# Redesigning a nanobody against a site-specific integrase

The target was a site-specific integrase from Bacilli, possibly a single domain of it.

Target sequence: MNVSENFYIKEELKKIFDCFKKLNDKRAITFFRVFAFLGLRKDEAMALQWKDIDFENRTVSIDKTLVELNKGELLIQSTKTDSSPRVITVDSGTLSLLKEWKNYIIQQKLSLGIREENLENNVVFSPSVLYRKTQYLGKAYPNHVMARVKKHFPNLKIIKVHDFR

Starting nanobody, numbered sequentially along the chain: QVQLQESGGGLVQPGGSLRLSCAASGSDLILYIAGWYRQAPGKQREQVATIPIGGSTNYADSVKGRFTISRDNAKNTVYLQMNSLKPEDTAVYYCNAEPLGFDYGIGDSWGQGTQVTVSS

Structure prediction before any mutation:
């Protein structure tokens, strides 16, 4: 019987988002909101670029994935069939979080004197502006976020990243 | 990588107060969840208090109402005000900085510790 399991997962999601808020982890809040509420695959969410978000028409284009090559190199690839690409209408709450996250990145760059000339081509969920070792988050990023939640809130029951969808 | 130096420990009588300081260098603490941990002889290191930038402070149940964590971002310093000290608070206190927003390969930074002894 999966009805009570579905209800239980929704309640666990609320608790986990509260933990993100307590930690003030703005990237994690936004990432898991997008991942869970838009039903994206993990690799699609990680490949999302600012140019894929249409704030005026309230849509997100999903047509790319993050792939790992030999020795851990990461790059973005187009999805391979027409049945994979899609445009999703986005709720106002998710758009508000995306806008807040975008503004946070811009303000961090301004405070450090960093000019960004083509932000629209950057991924939405990027490494810290002060840590420039790579252009993309590693594919284990969502698991690292959940491990941080468990570290700070050890009595909280943790759901798996797959269950956010 | 951030480097952390604790100060303010010492010997104090039960009921007394101490203020620990943790000065950070090499990186800005606003990038970190700052915290205090402690380890008594023969015990495991335990979380005492944490303070993320712009987030909620969190305390171990054993210190709630007696200890206050705070930060001064302009001085790149985090503090632990310890009031109503008890003998069971005797431990080495460690400052900790956990990178927030970094993705991998960067672990927590720890200070060398400062001894707090509560004894009559």
């Amino acid at each position: 019987m999966n009805v009570s399991e579905n209800f239980y997962i929704k309640e666990e999601l609320k608790k986990i988002f509260d933990c993100f808020k307590k930690l003030n982890d703005k990237r994690a809040i936004t990432f898991f909101r997008v991942f869970a509420f838009l039903g994206l695959r993990k690799d699609e969410a990680m490949a999302l670029q600012w140019k894929d978000i249409d704030f005026e028409n309230r849509t997100v284009s999903i047509d790319k994935t993050l792939v790992e090559l030999n020795k851990g190199e990461l790059l973005i690839q187009s999805t391979k069939t027409d049945s994979s690409p899609r445009v999703i209408t986005v709720d106002s709450g998710t758009l508000s979080l995306l806008k807040e996250w975008k503004n946070y990145i811009i303000q961090q760059k301004l405070s450090l004197g960093i000019r960004e000339e083509n932000l629209e081509n950057n991924v939405v969920f990027s490494p810290s502006v002060l840590y420039r070792k790579t252009q993309y988050l590693g594919k284990a990023y969502p698991n690292h976020v959940m491990a941080r939640v468990k570290k700070h809130f050890p009595n909280l029951k943790i759901i798996k990243v797959h269950d956010f969808r | 990588q951030v480097q952390l130096q604790e100060s303010g420990g010492g010997l104090v009588q039960p009921g007394g107060s101490l203020r620990l300081s943790c000065a950070a260098s090499g990186s800005d603490l606003i990038l970190y969840i700052a915290g205090w941990y402690r380890q008594a002889p023969g015990k495991q290191r335990e979380q005492v208090a944490t303070i993320p930038i712009g987030g909620s402070t969190n305390y171990a149940d054993s210190v709630k109402g007696r200890f206050t964590i705070s930060r001064d971002n302009a001085k790149n310093t985090v503090y632990l005000q310890m009031n109503s000290l008890k003998p069971e608070d005797t431990a080495v206190y460690y400052c900790n900085a956990e990178p927030l927003g970094f993705d991998y390969g960067i672990g927590d930074s720890w200070g060398q510790g400062t001894q707090v002894t509560v004894s009559s």

Every structure and outcome here is a computed prediction; nothing was measured in the laboratory.

## L100P

We begin in CDR3 with L100P, which sent computed binding sharply down. The leucine had rested against target D25 and R148, and with proline the nanobody could no longer be placed reliably. Proline restricts the backbone, which may not have suited the loop as it then stood. The starting design remained the running best.

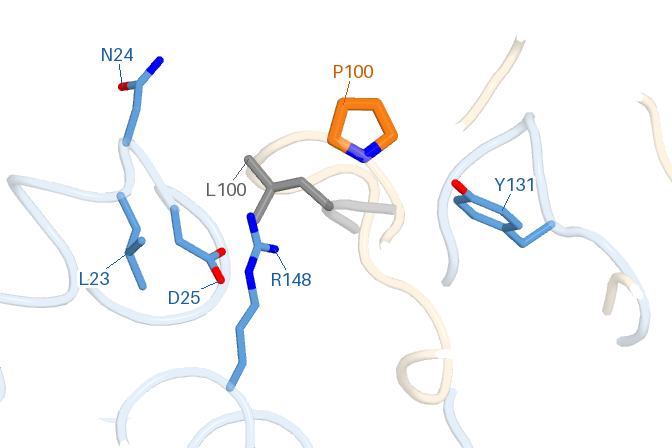
L100P near target D25 and R148, with the old side chain gray, the new one orange and target residues blue. Here and below, any dashes link polar atoms that lie close in one sampled model; the description keeps to bonds found in a majority of the models.

## Y104P

Further along CDR3, Y104P was predicted to be beneficial and became the running best. The tyrosine had lain against target G138, whereas the proline found no lasting partner. Elsewhere, binder N58 gained a hydrogen bond to the backbone of target H152, and the backbone of binder F102 gained one to target R27. The benefit was probably indirect, through loop shape.

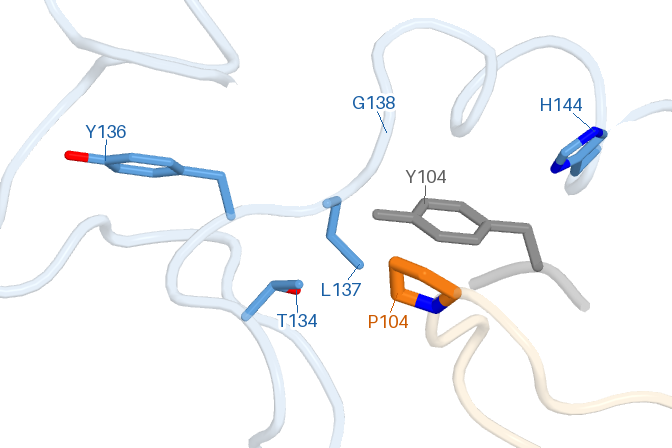
Y104P beside target Y136, L137 and G138.

## G55Q, P104F and D108Q

With G55Q, P104F and D108Q, predicted affinity fell steeply. In CDR2, G55 had grazed target K22 and N24, while in CDR3, D108 had formed a salt bridge with target K151. No dependable complex emerged. Losing that charge or the new proline could have mattered, but we cannot separate the effects.

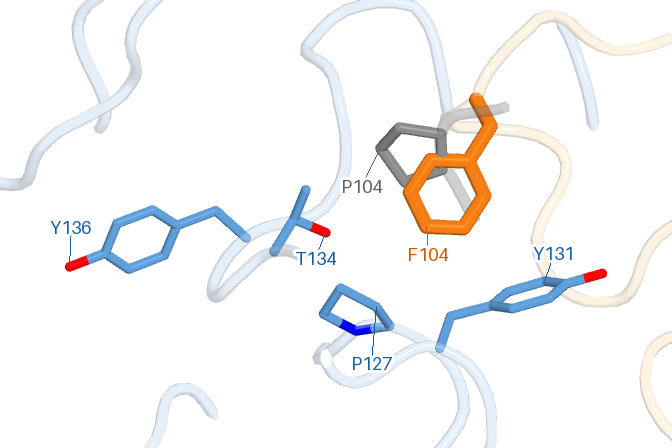
P104F with target P127, Y131, T134 and Y136.

## P52F, G101A and F102L

Next came P52F, G101A and F102L, and the modelled interaction got stronger. In CDR2, F52 extended the proline's contact with target L23 to K22 and H152. In CDR3, A101 only brushed the target. L102 kept the backbone hydrogen bond to target R27 and spread its packing from H144 to Y141, V145 and R148, suggesting that leucine fitted this helical surface well.

Nearby, binder D103 gained a salt bridge to target R27 and a hydrogen bond to S128, and the backbone of binder P104 bonded to target Y131, although CDR2 lost backbone bonds to target K22 and N24. The three substitutions share the credit, and all entered the running best.

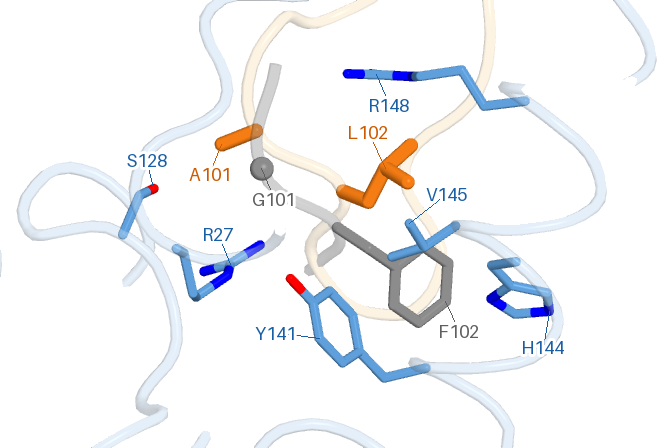
F102L and G101A among target R27, S128, Y141, H144, V145 and R148.

## D103S

On its own, D103S was predicted to be deleterious. The aspartate had paired with target R27, hydrogen-bonded to S128 and leaned on P127 and Y131. Serine held none of these, and the backbone bonds from binder L102 and P104 went too. The carboxylate seems to have anchored this whole stretch of CDR3.

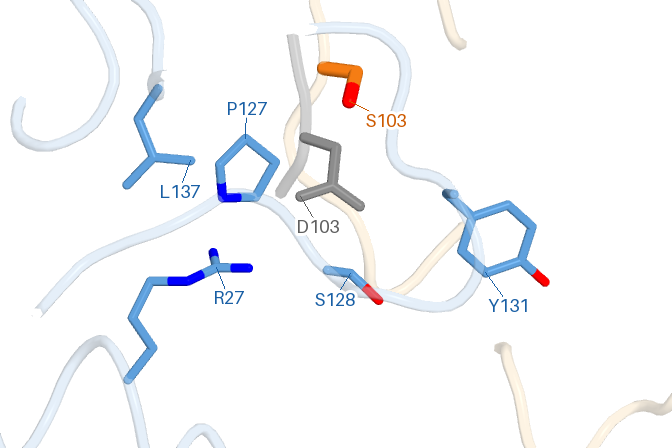
D103S facing target R27, P127, S128 and Y131.

## L102H

L102H made the modelled interaction much weaker. Histidine still met target Y141 and H144, but lost V145, R148 and the backbone bond to R27. Binder D103 also lost a hydrogen bond to target S128. A flat, polar ring apparently could not settle where the leucine had.

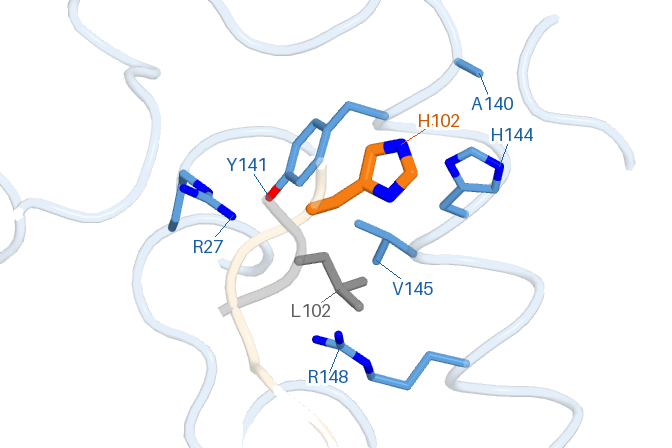
L102H against target Y141, H144, V145 and R148.

## L100V, A101G and D103G

After L100V, A101G and D103G, computed binding went far down. The nanobody shifted on the target, and all three new residues merely skimmed the surface. The contacts of binder D103 disappeared, along with backbone bonds to target R27 and R148. Plausibly, the glycines loosened a loop that had also lost its anchor.

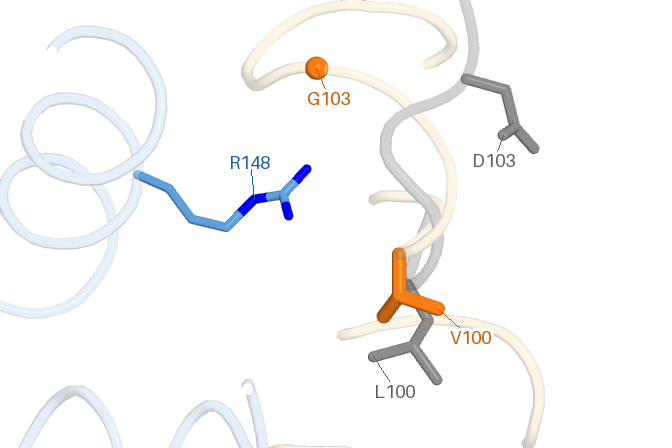
D103G and L100V near target R148, with the old binder superimposed on the new pose.

## F52L, L100F and D108E

The combination of F52L, L100F and D108E was predicted to be strongly deleterious. Binder L52 kept target K22 and L23 but no longer reached H152. Binder F100 added contact with target D25, and binder E108 preserved the salt bridge to target K151. The missing ring at 52 is a suspect, though such modest changes hardly explain so large a drop.

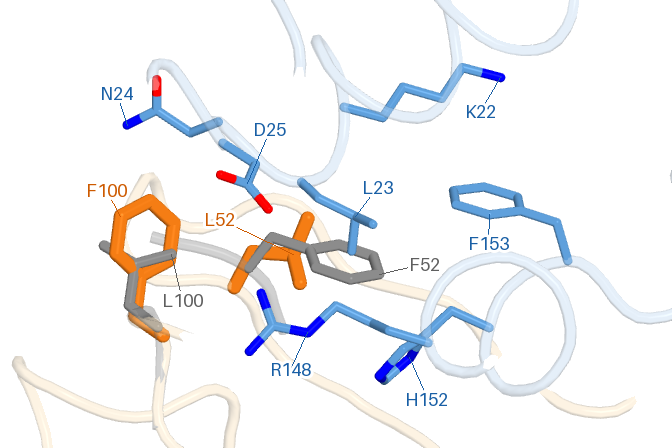
L100F and F52L with target K22, L23, N24, D25 and H152.

## N58H, D103Q and P104M

Predicted affinity fell heavily with N58H, D103Q and P104M, and the variant had no trustworthy binding position. In CDR2, N58 had bonded to the backbone of target H152, while binder D103 and P104 had held target R27, S128 and Y131. Neutral glutamine cannot form a salt bridge, so that loss probably contributed.

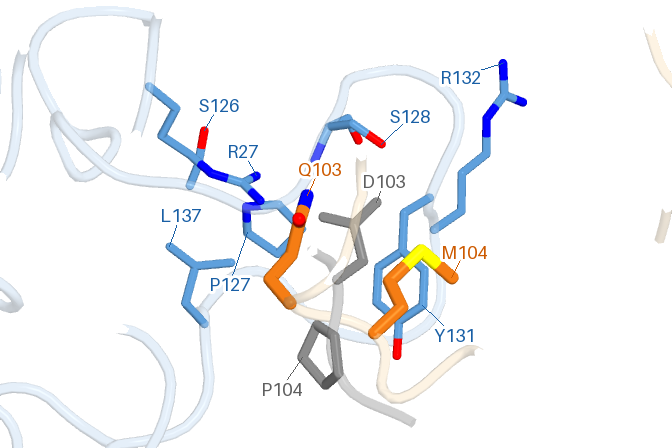
D103Q and P104M near target R27, S128 and Y131, with the variant superimposed on the earlier design's pose.

## S56W, E98V and L100E

S56W, E98V and L100E together left the modelled interaction far weaker. In CDR3, E98 had formed salt bridges with target R148 and K151 and a hydrogen bond with H152, all beyond valine's chemistry. In CDR2, W56 settled against target K22, and binder E100 hydrogen-bonded to N24 and Y104 of the target. Those gains apparently did not make up for the acid lost at 98.

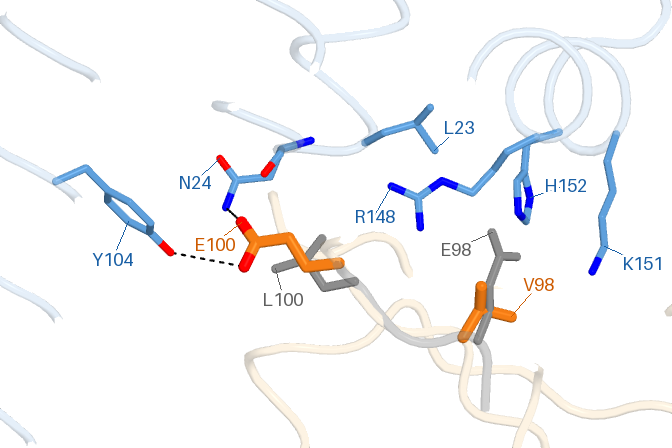
L100E and E98V among target N24, Y104, R148, K151 and H152.

## N96Q, E98I and P104F

For N96Q, E98I and P104F, all in CDR3, computed binding went down sharply, and the model found no convincing arrangement. Binder N96 had lacked a stable partner. The likelier causes were removing the charge facing target R148 and K151, and replacing the proline that lay against target Y131 and L137.

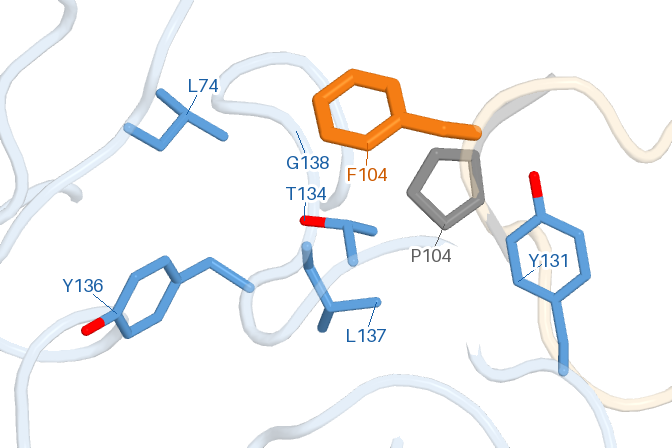
P104F beside target Y131, Y136, L137 and G138.

## I30S, E98D and L100P

With I30S, E98D and L100P, predicted affinity rose, giving a new running best. Position 30, in CDR1, had no steady contact before or after. The shorter D98 kept the salt bridges to target R148 and K151 and the hydrogen bond to H152, and binder P100 retained the backbone bond to target R148. Binder I33 gained contact with target L23, and framework residues Y37 and Q47 engaged target K151 and H152, respectively.

Remember that L100P alone had been predicted to be very harmful. Its effect seems to have depended on the surrounding sequence, although we cannot say which substitution drove this gain.

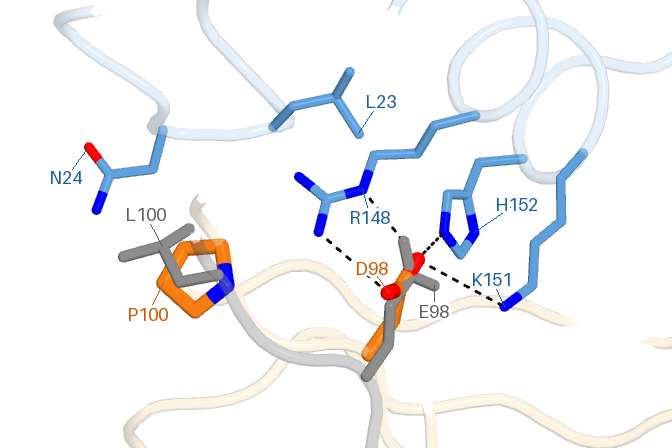
E98D and L100P with target N24, R148, K151 and H152.

## S56G, N58H and P100I

The variant carrying S56G, N58H and P100I showed a large fall in predicted affinity. In CDR2, G56 gave up a faint contact with target K22, and H58 lost the hydrogen bond to the backbone of target H152. Binder I100 touched target D25 but lost the backbone bond to R148. Binder P104 also lost its bond to target Y131, suggesting a disturbance along the loop.

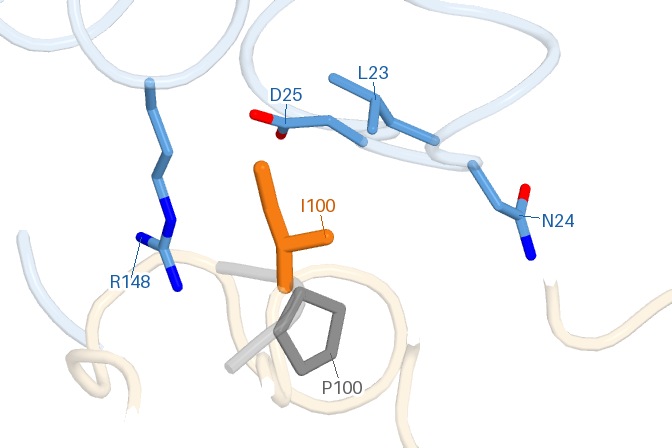
P100I near target L23, N24, D25 and R148.

## I53T, L102I and G105T

I53T, L102I and G105T brought computed binding down. Binder T53 still just brushed target N24, binder I102 kept the leucine's partners, and binder T105 gained contact with target Y131. However, binder P104 lost its packing against target P127 and its backbone bond to Y131. Perhaps replacing the flexible glycine next door nudged the proline aside.

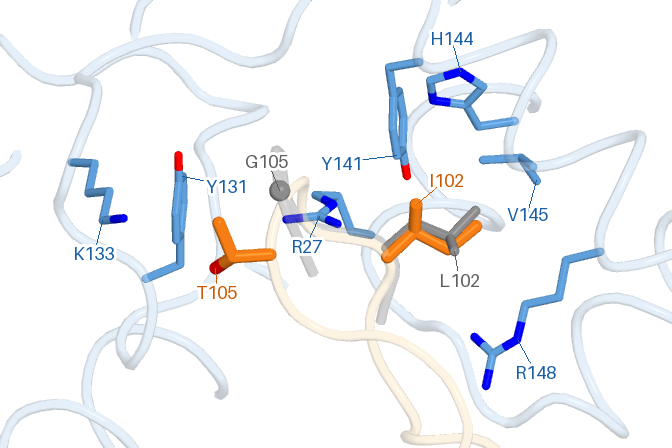
L102I and G105T with target R27, Y131, H144, V145 and R148.

## F52Y, P100A and G105R

Taken together, F52Y, P100A and G105R were predicted to be highly deleterious, leaving the complex undefined. Binder F52 had nestled among target K22, L23, H152 and F153, where an added hydroxyl might fit poorly. Freeing the backbone at 100, which had bonded to target R148, or adding bulk and charge at 105 could equally have been responsible.

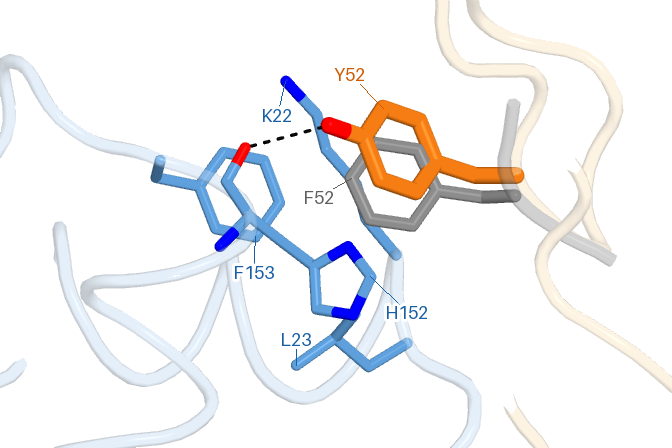
F52Y among target K22, L23, H152 and F153.

## P99L, P100L and P104G

The modelled interaction got weaker when P99L, P100L and P104G replaced the CDR3 prolines. Positions 99 and 100 lost their backbone bonds to target R148, although binder L100 lay against that arginine and target D25. Binder G104 made only glancing contacts, and binder L102 traded target R27, H144 and V145 for a backbone bond with S128. A more flexible loop had presumably rearranged.

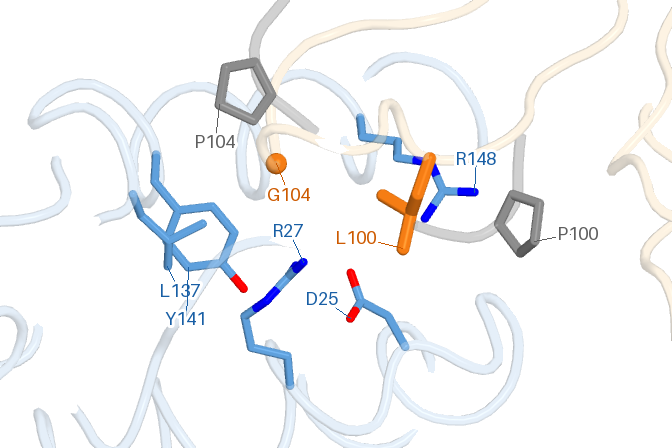
P104G and P100L near target D25, L137 and R148, with the old binder superimposed on the new pose.

## F52G, N96R and D103S

Under F52G, N96R and D103S, computed binding plunged, and no credible placement remained. Glycine removed the ring facing target L23 and H152, and serine removed the charge paired with target R27. Binder N96 had by now formed a hydrogen bond with target K151, so arginine there may have added repulsion.

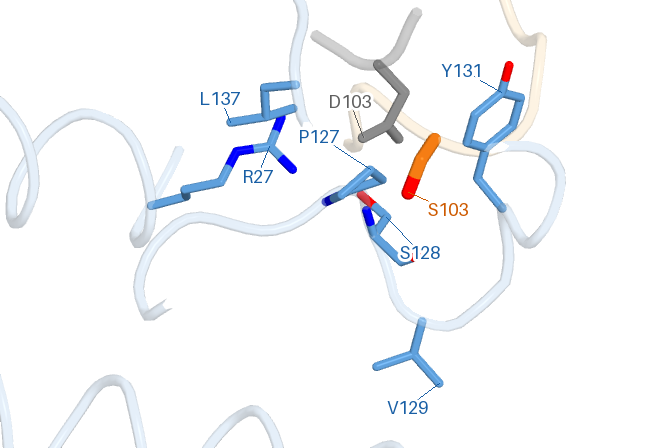
D103S near target R27, S128 and Y131, with the variant superimposed on the earlier design's pose.

## P99N

P99N was predicted to be about neutral, and the running best kept its proline. Asparagine preserved the hydrogen bond to target R148, understandably for a bond made by the backbone. Elsewhere, binder Y37 gained a bond to the backbone of target K151, while binder D98 lost its salt bridge to that lysine and binder P100 its bond to target R148. Gains and losses appeared to balance.

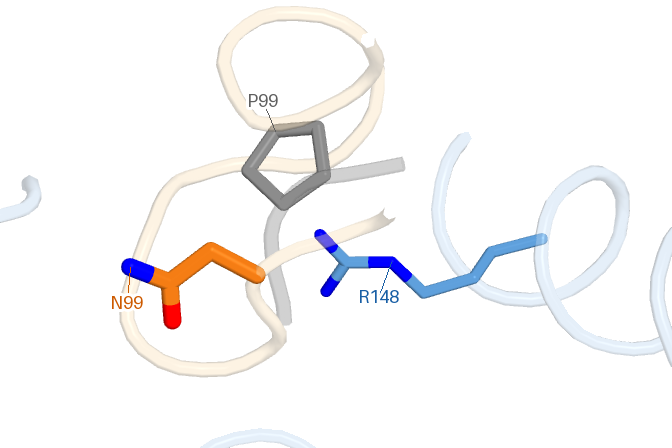
P99N beside target R148.

## The resulting design and the target's preferences

The best design overall carried I30S, P52F, E98D, L100P, G101A, F102L and Y104P, and its predicted binding was far stronger than that of the starting nanobody.

Its sequence: QVQLQESGGGLVQPGGSLRLSCAASGSDLSLYIAGWYRQAPGKQREQVATIFIGGSTNYADSVKGRFTISRDNAKNTVYLQMNSLKPEDTAVYYCNADPPALDPGIGDSWGQGTQVTVSS

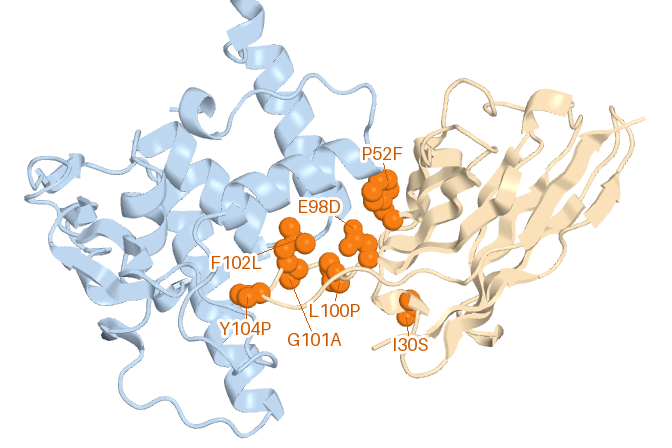
The whole final complex, with the target pale blue, the binder pale orange and side chains that differ from the start as orange spheres.

So what did this target want? The predictions favored acidic CDR3 side chains facing its basic residues: D103 for target R27, D98 for target R148 and K151, and D108 for target K151. The evidence was cleanest for D103, the only one of these changed alone.

Around those charges, they favored leucine at binder 102 against target H144, V145 and R148, and proline at binder 104 beside target Y131. Combined substitutions also pointed to phenylalanine at binder 52, between target L23 and H152, and asparagine at binder 58 for its hydrogen bond. Binder positions 99 and 100 held target R148 through their backbones; 99 tolerated asparagine, while proline at 100 depended on context.

The changes to avoid, by these predictions, were neutralizing 98 or 103, putting histidine at 102 and, less certainly, shrinking F52 or stripping CDR3 of its prolines. New contacts elsewhere did not rescue computed binding in variants that had given up those anchors.